The binder covers a surface of a glutaredoxin domain-containing protein from Mortierellaceae where two loops and their neighboring helices present a mixture of charged and nonpolar side chains. All structures here are computed, and each outcome rests on scoring a predicted interface rather than on measurement.

Target sequence: MGESIKALVERLIRKTVFTFLVNDRPLCENKVMFFGKSYCPHCKNAKSVLAAKGVQYKAYEIDLEAKGAEVQDYLQQKTGLRTVPNIFINTHHLGGNSDLIVAKESGKLDKMLGTKSEL

Starting antibody Fv: VH: QVQLVESGGGVVQPGRSLRLSCAASGFTATLGPMHWVRQAPGKGLEWVALINRDGSEKYYSDSVKGRFTISRDNSKNTLYLQLKSLRPDDTAVYYCVGTRKPEGGGLSYHWGQGTLVTVSS VL: DIQMTQSPSSLSASIGDRVTITCRASRHVLNSLNWYQHKPGRAPKLLIYEATKLQAGVPSRFSGSGSGTDFTFTISSLQPEDFATYYCQQDFDFPYAFGGGTKVDIK

The two are predicted to dock like this:
């Protein structure tokens, strides 16, 4: 049976992305889940901000994924935002590109990145 | 394999209209954003238009805005370009471009062979 | 609109030569810069995306570098099949734009 859209999105938000194993334990490098569109300038700007900060992130491109439209609908229901980018850090909703910039400049982004990943 | 085939090109007089089609095959799922790109004789490539997967967002170059309309029918895996108020400088080979995410990540751009539109009196 | 200035407009080179083509954007486009190869009578072929990433199936003699406004495309050792016109293209913001092209001919 197929995975529900809620289950998919919640799994993506909680997902730890591993780059390699150390002592048979995964090394977790990604704390950010990024929902975007491949052609969106705000998405590209947000990715640049994260990259400049040295942040590893997992991206779900709703314009390229088969269930992308349904994921976007669920994100609107969950967060109140239909727009992209839609960004989560350690499972907590950050918001869009402008929220990322504000968080970066206020120091909130560094604090959120220091938060342990939720189980 | 992914194939895009354009059709609908031909010779038309200035001021007339033409509709281009681009049929996609070799996919198991709907393509992502799709584009039209053209090349006038002796000139470089020119981006014309983009439509997102569900058709809710459409973008045009300044040279065609207001005259051309991009659309798609995902049930037929077909992209369209309606060309109205054609001018001689719209003469070009028109390419269909599709975008998909391959297994293994990244982006994959797929181009058709092009269809020739000639606008002359 | 973002304008792409590509240079040179043409060049002649011998097989085995290193070929370098540059592209400058009128505004910062991050890494949203693609390089295409186009041969007469054929569809354009994507070689490099996101400024530096090699498209699957493209030979490793092709490479891209740069970010922001200044970009470079390199063929490390020109082969007979590399005669073509090469285009940069920004896909950062609408309208998207191609550079004017660089025609590469054998000397």

Numbering is sequential along each chain; binder residues are marked VH or VL, and unmarked residues belong to the target. At the start, VH meets the loops carrying K37, Y39 and I62 through E65, while VL lies against the helical residues P41, K44 and S48 and also reaches Y39. Each design is built on the best so far, the parent, and compared with it.

## Design 1: VL 30 and 93

VL L30W with VL D93M is predicted to bind worse. The leucine rests on K44 and S48, whereas the larger tryptophan lies farther along, on S48 and A52. Methionine loses the aspartate's contact with P41. VH Y59 gains packing on Y39, apparently too little to compensate.

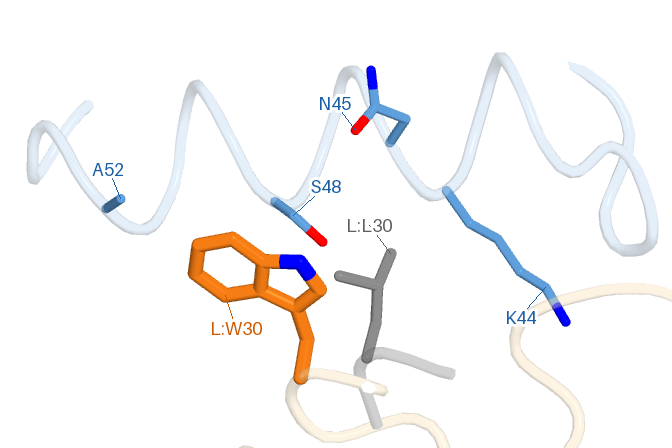
VL L30W near K44, N45, S48 and A52, with the old side chain gray, the new one orange and target residues blue. Each close-up shows one of several predicted models, with close polar atoms joined by dashes; the text counts only contacts that most of the models share.

## Design 2: VH 57 and VL 92

VH E57Y with VL F92W is strongly disfavored by the calculation. In the parent, the glutamate pairs with K37 and hydrogen-bonds to Y39, while the phenylalanine covers P41 and K44. Lost charge or added bulk could be responsible, but the variant cannot be placed reliably, so its contacts are unknown.

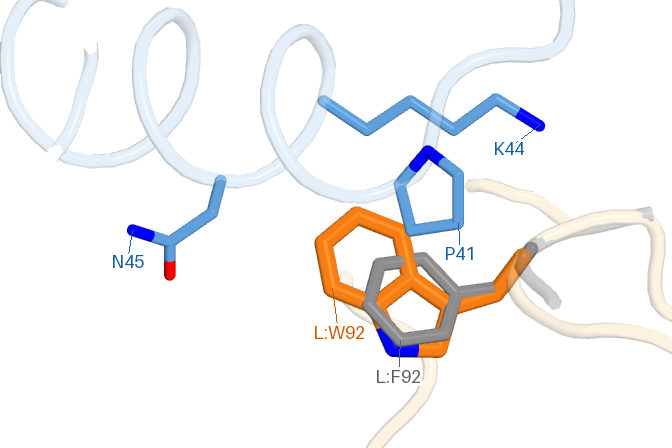
VL F92W, superimposed on the parent's pose, beside P41, K44 and N45.

## Design 3: VH 59 and VL 92

With VH Y59W and VL F92Y, the modelled interaction is essentially unchanged. Tryptophan packs against Y39, which VH Y59 only grazes, but VH E57 stops packing there. The new VL tyrosine keeps K44 and loses P41. Gains and losses may cancel, and the parent is retained.

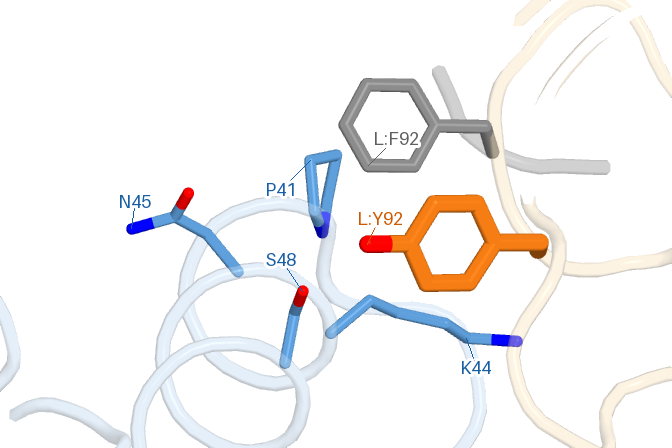
VL F92Y with P41, K44, N45 and S48.

## Design 4: VL 91 and 92

VL D91E and VL F92I give a poorer predicted binder. Glutamate preserves the backbone hydrogen bond to K44 but loses the salt bridge, suggesting that side-chain length matters as well as charge. Isoleucine touches K44 without reaching P41, and VL L30 loses K44, although VH L50 gains Y39.

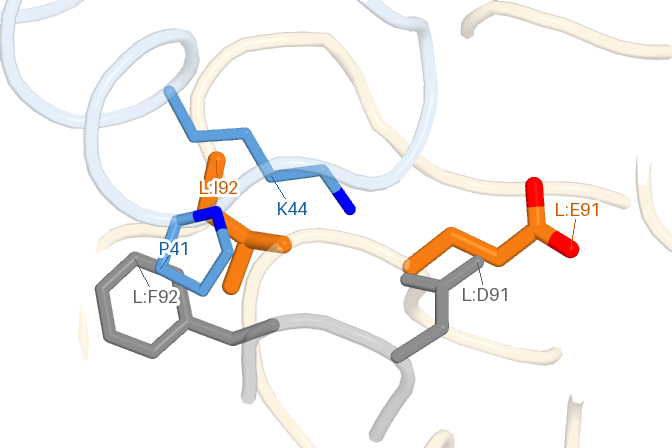
VL F92I and VL D91E beside P41 and K44.

## Design 5: VH 59 and 107

The combination of VH Y59T and VH L107E is inferior by the score. VH L107 originally lies against L64, a nonpolar partner that would probably suit a carboxylate poorly, and VH Y59 skims Y39. Without a dependable pose for the variant, this explanation remains tentative.

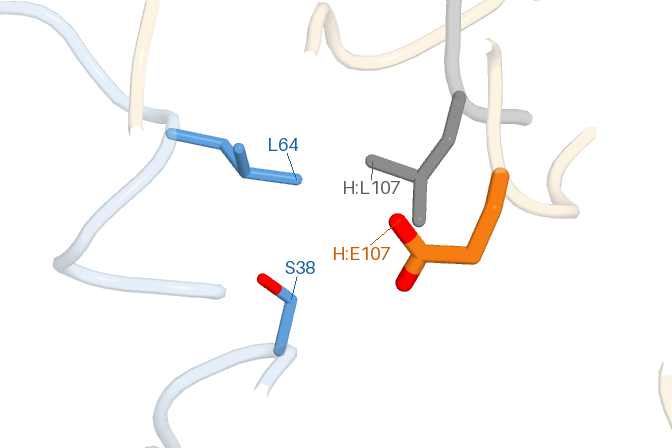
VH L107E with S38 and L64.

## Design 6: VL 30 and 32

VL L30F together with VL S32D is predicted to bind much worse. A rigid ring replaces the leucine on K44 and S48, and an acid replaces a serine that scarcely meets K44. A nearby lysine evidently does not guarantee a benefit from added negative charge, though the pose is too uncertain to show the cause.

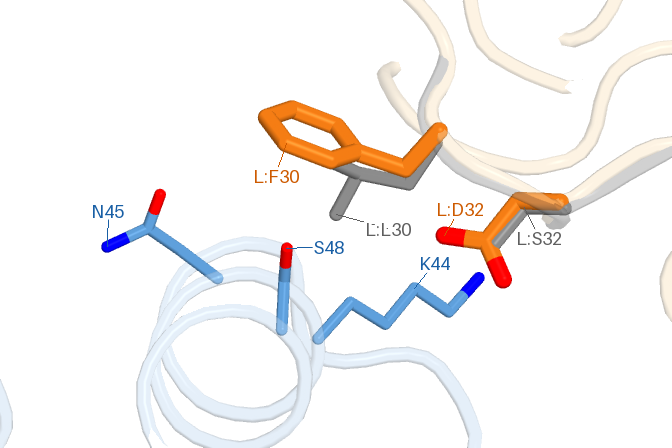
VL L30F and VL S32D, overlaid on the parent's pose, near K44, N45 and S48.

## Design 7: VH 99 and VL 92

VH T99L with VL F92L scores about level with the parent, which is kept. The VH leucine turns a marginal contact with L64 into packing, but VH L107 loses its own contact there, so one nonpolar partner seems to replace another. The VL leucine retains K44 but not P41, and VL L30 leaves K44.

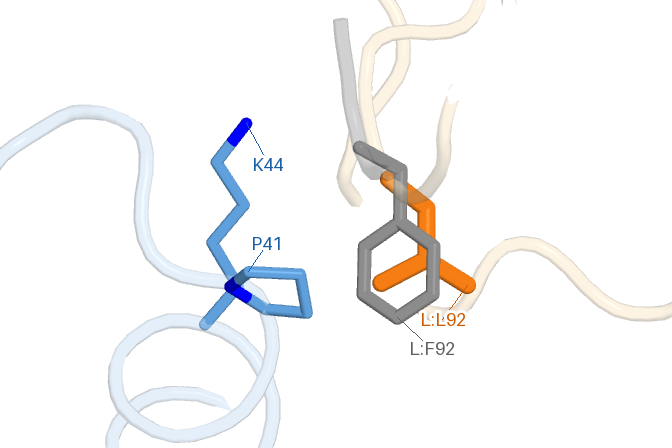
VL F92L next to P41 and K44.

## Design 8: VH 52 and 99

VH N52D with VH T99I is favored by the calculation. Aspartate, similar in shape to asparagine, keeps the hydrogen bond and packing with Y39 and adds a salt bridge to K37. VH E57 relinquishes both target residues, while VH Y59 settles against Y39.

The new charge pairing plausibly outweighs the aspartate's closeness to the like-charged D63. Isoleucine, like the threonine before it, only brushes L64, but the two substitutions are not tested separately. Both pass into the new parent.

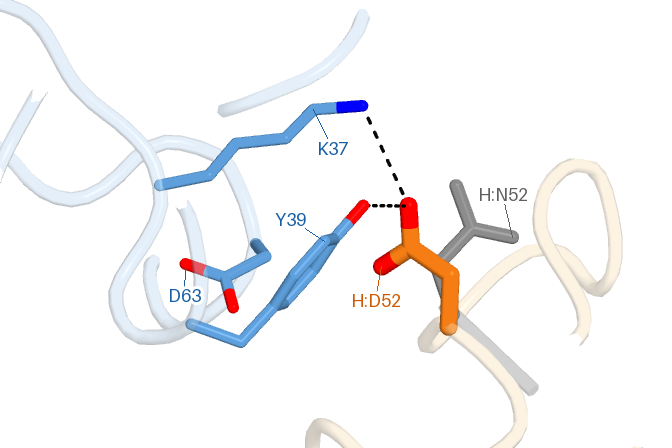
VH N52D among K37, Y39 and D63.

## Design 9: VH 33 and VL 92

With VH P33R and VL F92L, the modelled interaction gets weaker. Proline rests on Y39 and D63; arginine keeps Y39, reaches S38 and L64, and forms a salt bridge with D63. The VL leucine touches P41 as well as K44, this parent's phenylalanine touching only the latter. However, VH R53 loses its hydrogen bonds to the I62 and E65 backbone, and VH K101 loses its salt bridge to E65. The new contacts may therefore displace more valuable ones.

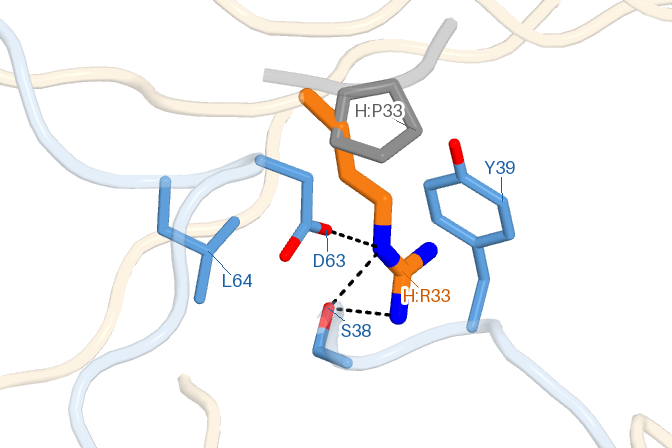
VH P33R with S38, Y39, D63 and L64.

## Design 10: VH 53 and VL 91

VH R53V plus VL D91M makes a poorer predicted binder. Valine still touches D63 but cannot supply arginine's hydrogen bonds to the I62 and E65 backbone. Methionine retains the backbone hydrogen bond to K44 but has no charge for the salt bridge. Extra packing on L64 and a hydrogen bond from VL S32 to K44 appear insufficient replacements.

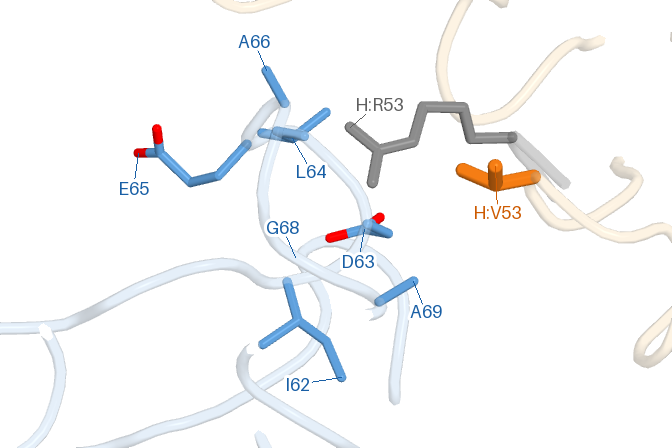
VH R53V beside the I62 to A66 loop, G68 and A69.

## Design 11: VL 93 and 94

VL D93E with VL F94Y is far inferior by the score. Glutamate loses the aspartate's contact with P41. Tyrosine trades phenylalanine's packing on Y39 for a hydrogen bond to its backbone and contact with P41, and the salt bridge from VH D52 to K37 disappears. Even conservative substitutions, it seems, can unsettle the arrangement around Y39.

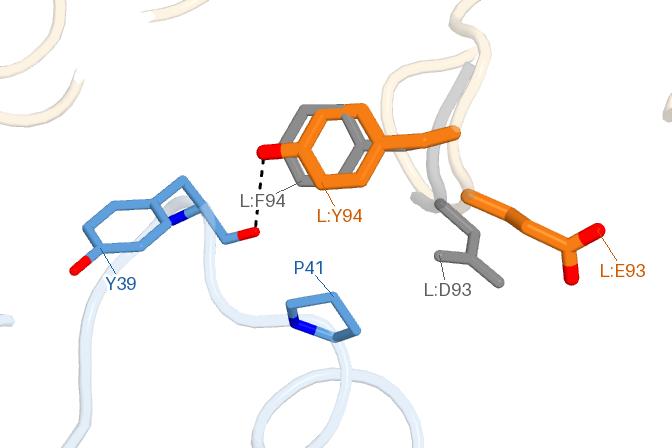
VL F94Y and VL D93E near Y39 and P41, with the parent superimposed on the new pose.

## Design 12: VH 53 and VL 93

VH R53M and VL D93G are together disfavored by the calculation. Methionine, like valine earlier, keeps D63 but forfeits the hydrogen bonds to I62 and E65, suggesting that length cannot replace arginine's polar tip. Glycine, lacking a side chain, loses P41. Packing gained elsewhere on Y39 and L64 does not rescue the design.

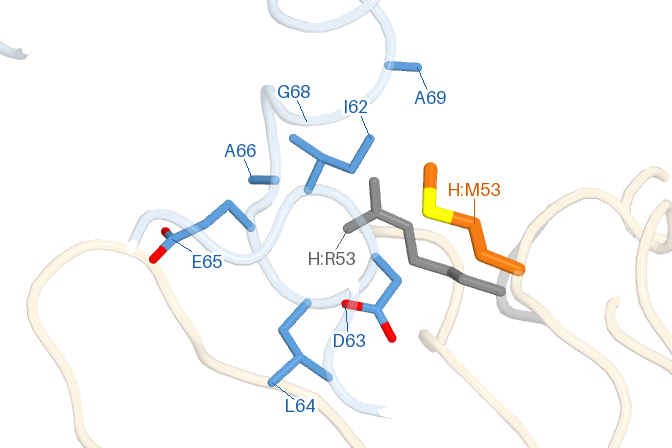
VH R53M alongside I62 through A66, G68 and A69.

## Design 13: VH 59 and VL 96

VH Y59W with VL Y96R is predicted to bind far worse. This time tryptophan hardly reaches Y39, against which the parent's VH Y59 packs. Arginine replaces slight contacts with Y39 and K44 by a hydrogen bond to the Y39 backbone. Positive charge near K44 may be costly, although the contacts do not fully explain so large a decline.

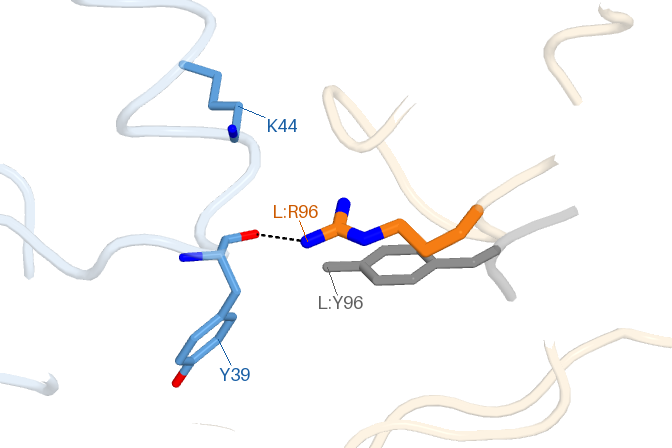
VL Y96R with Y39 and K44.

## Design 14: VH 105 and VL 93

With VH G105L and VL D93L, the modelled interaction gets stronger. The VL leucine preserves contact with P41, whose nonpolar ring plausibly suits it better than aspartate. Shape probably matters too, since methionine loses this contact in design 1. VL F92 also regains P41, and VH L107 regains L64. Neither residue at VH 105 makes a persistent target contact, so any contribution there is presumably indirect. Both substitutions are carried forward, their separate effects unresolved.

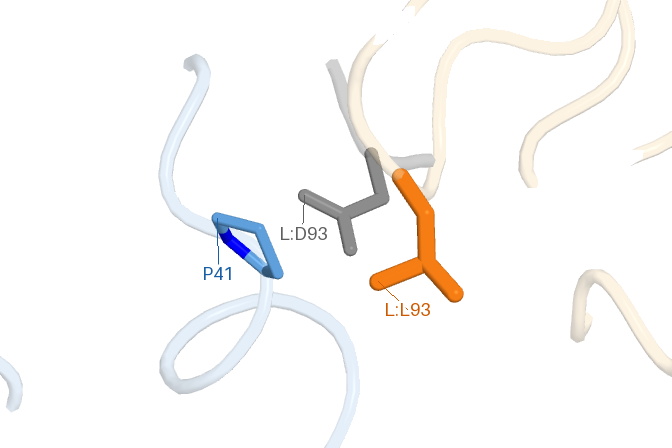
VL D93L beside P41.

## Design 15: VH 33 and 53

VH P33A and VH R53L yield a much poorer predicted binder. Alanine gives up proline's packing on Y39 and D63, merely grazing D63 and L64. Leucine touches E65 but lacks arginine's hydrogen bonds to the target backbone. VH I99 takes over L64 from VH L107 and VH K101 reaches E61, yet the hold on both loops appears to suffer.

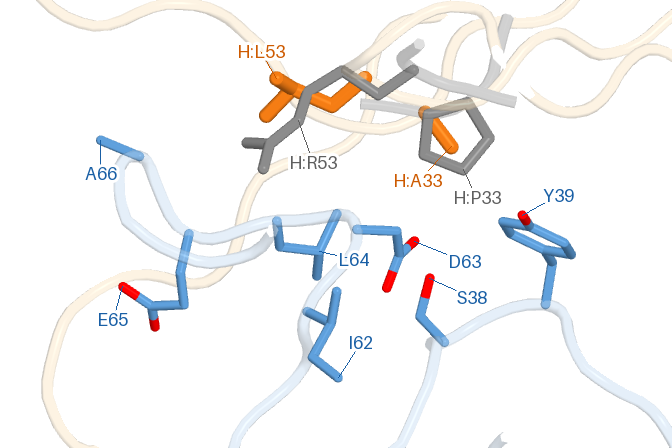
VH R53L and VH P33A with S38, Y39 and I62 through A66.

## The resulting interface

The best design overall is design 14, carrying VH N52D, VH T99I, VH G105L and VL D93L. It is predicted to bind far better than the starting Fv, and its interface is modelled with confidence.

Final sequence: VH: QVQLVESGGGVVQPGRSLRLSCAASGFTATLGPMHWVRQAPGKGLEWVALIDRDGSEKYYSDSVKGRFTISRDNSKNTLYLQLKSLRPDDTAVYYCVGIRKPEGLGLSYHWGQGTLVTVSS VL: DIQMTQSPSSLSASIGDRVTITCRASRHVLNSLNWYQHKPGRAPKLLIYEATKLQAGVPSRFSGSGSGTDFTFTISSLQPEDFATYYCQQDFLFPYAFGGGTKVDIK

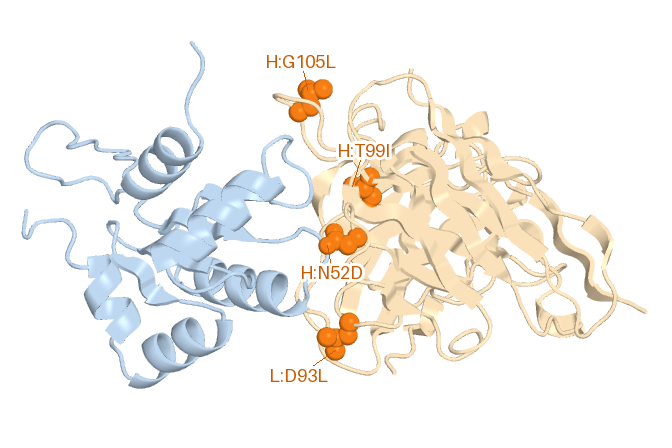
The final complex, with the target pale blue, the binder pale orange and side chains that differ from the start as orange spheres.

The predictions favor surrounding Y39 with nonpolar and aromatic side chains (VH P33, VH L50, VH Y59 and VL F94) and pairing each of two lysines with a short acid: VH D52 with K37 and VL D91 with K44. The I62 to E65 loop is best served by hydrogen bonds from VH R53 to its backbone, with VH K101 and VL-adjacent CDR-H3 residue VH L107 against L64. Along the helix, the preferred packing comes from VL L30, VL F92 and VL L93, although VL 92 tolerates tyrosine or leucine in some combinations.

Because substitutions come in pairs, cautions about single positions are inferences. The calculations argue against nonpolar replacements for VH R53, aromatic bulk at VL 30, new charge at VH 107 or VL 96, and substitutions at VH 33, VL 91 or VL 94 that sacrifice established contacts, even when new ones form.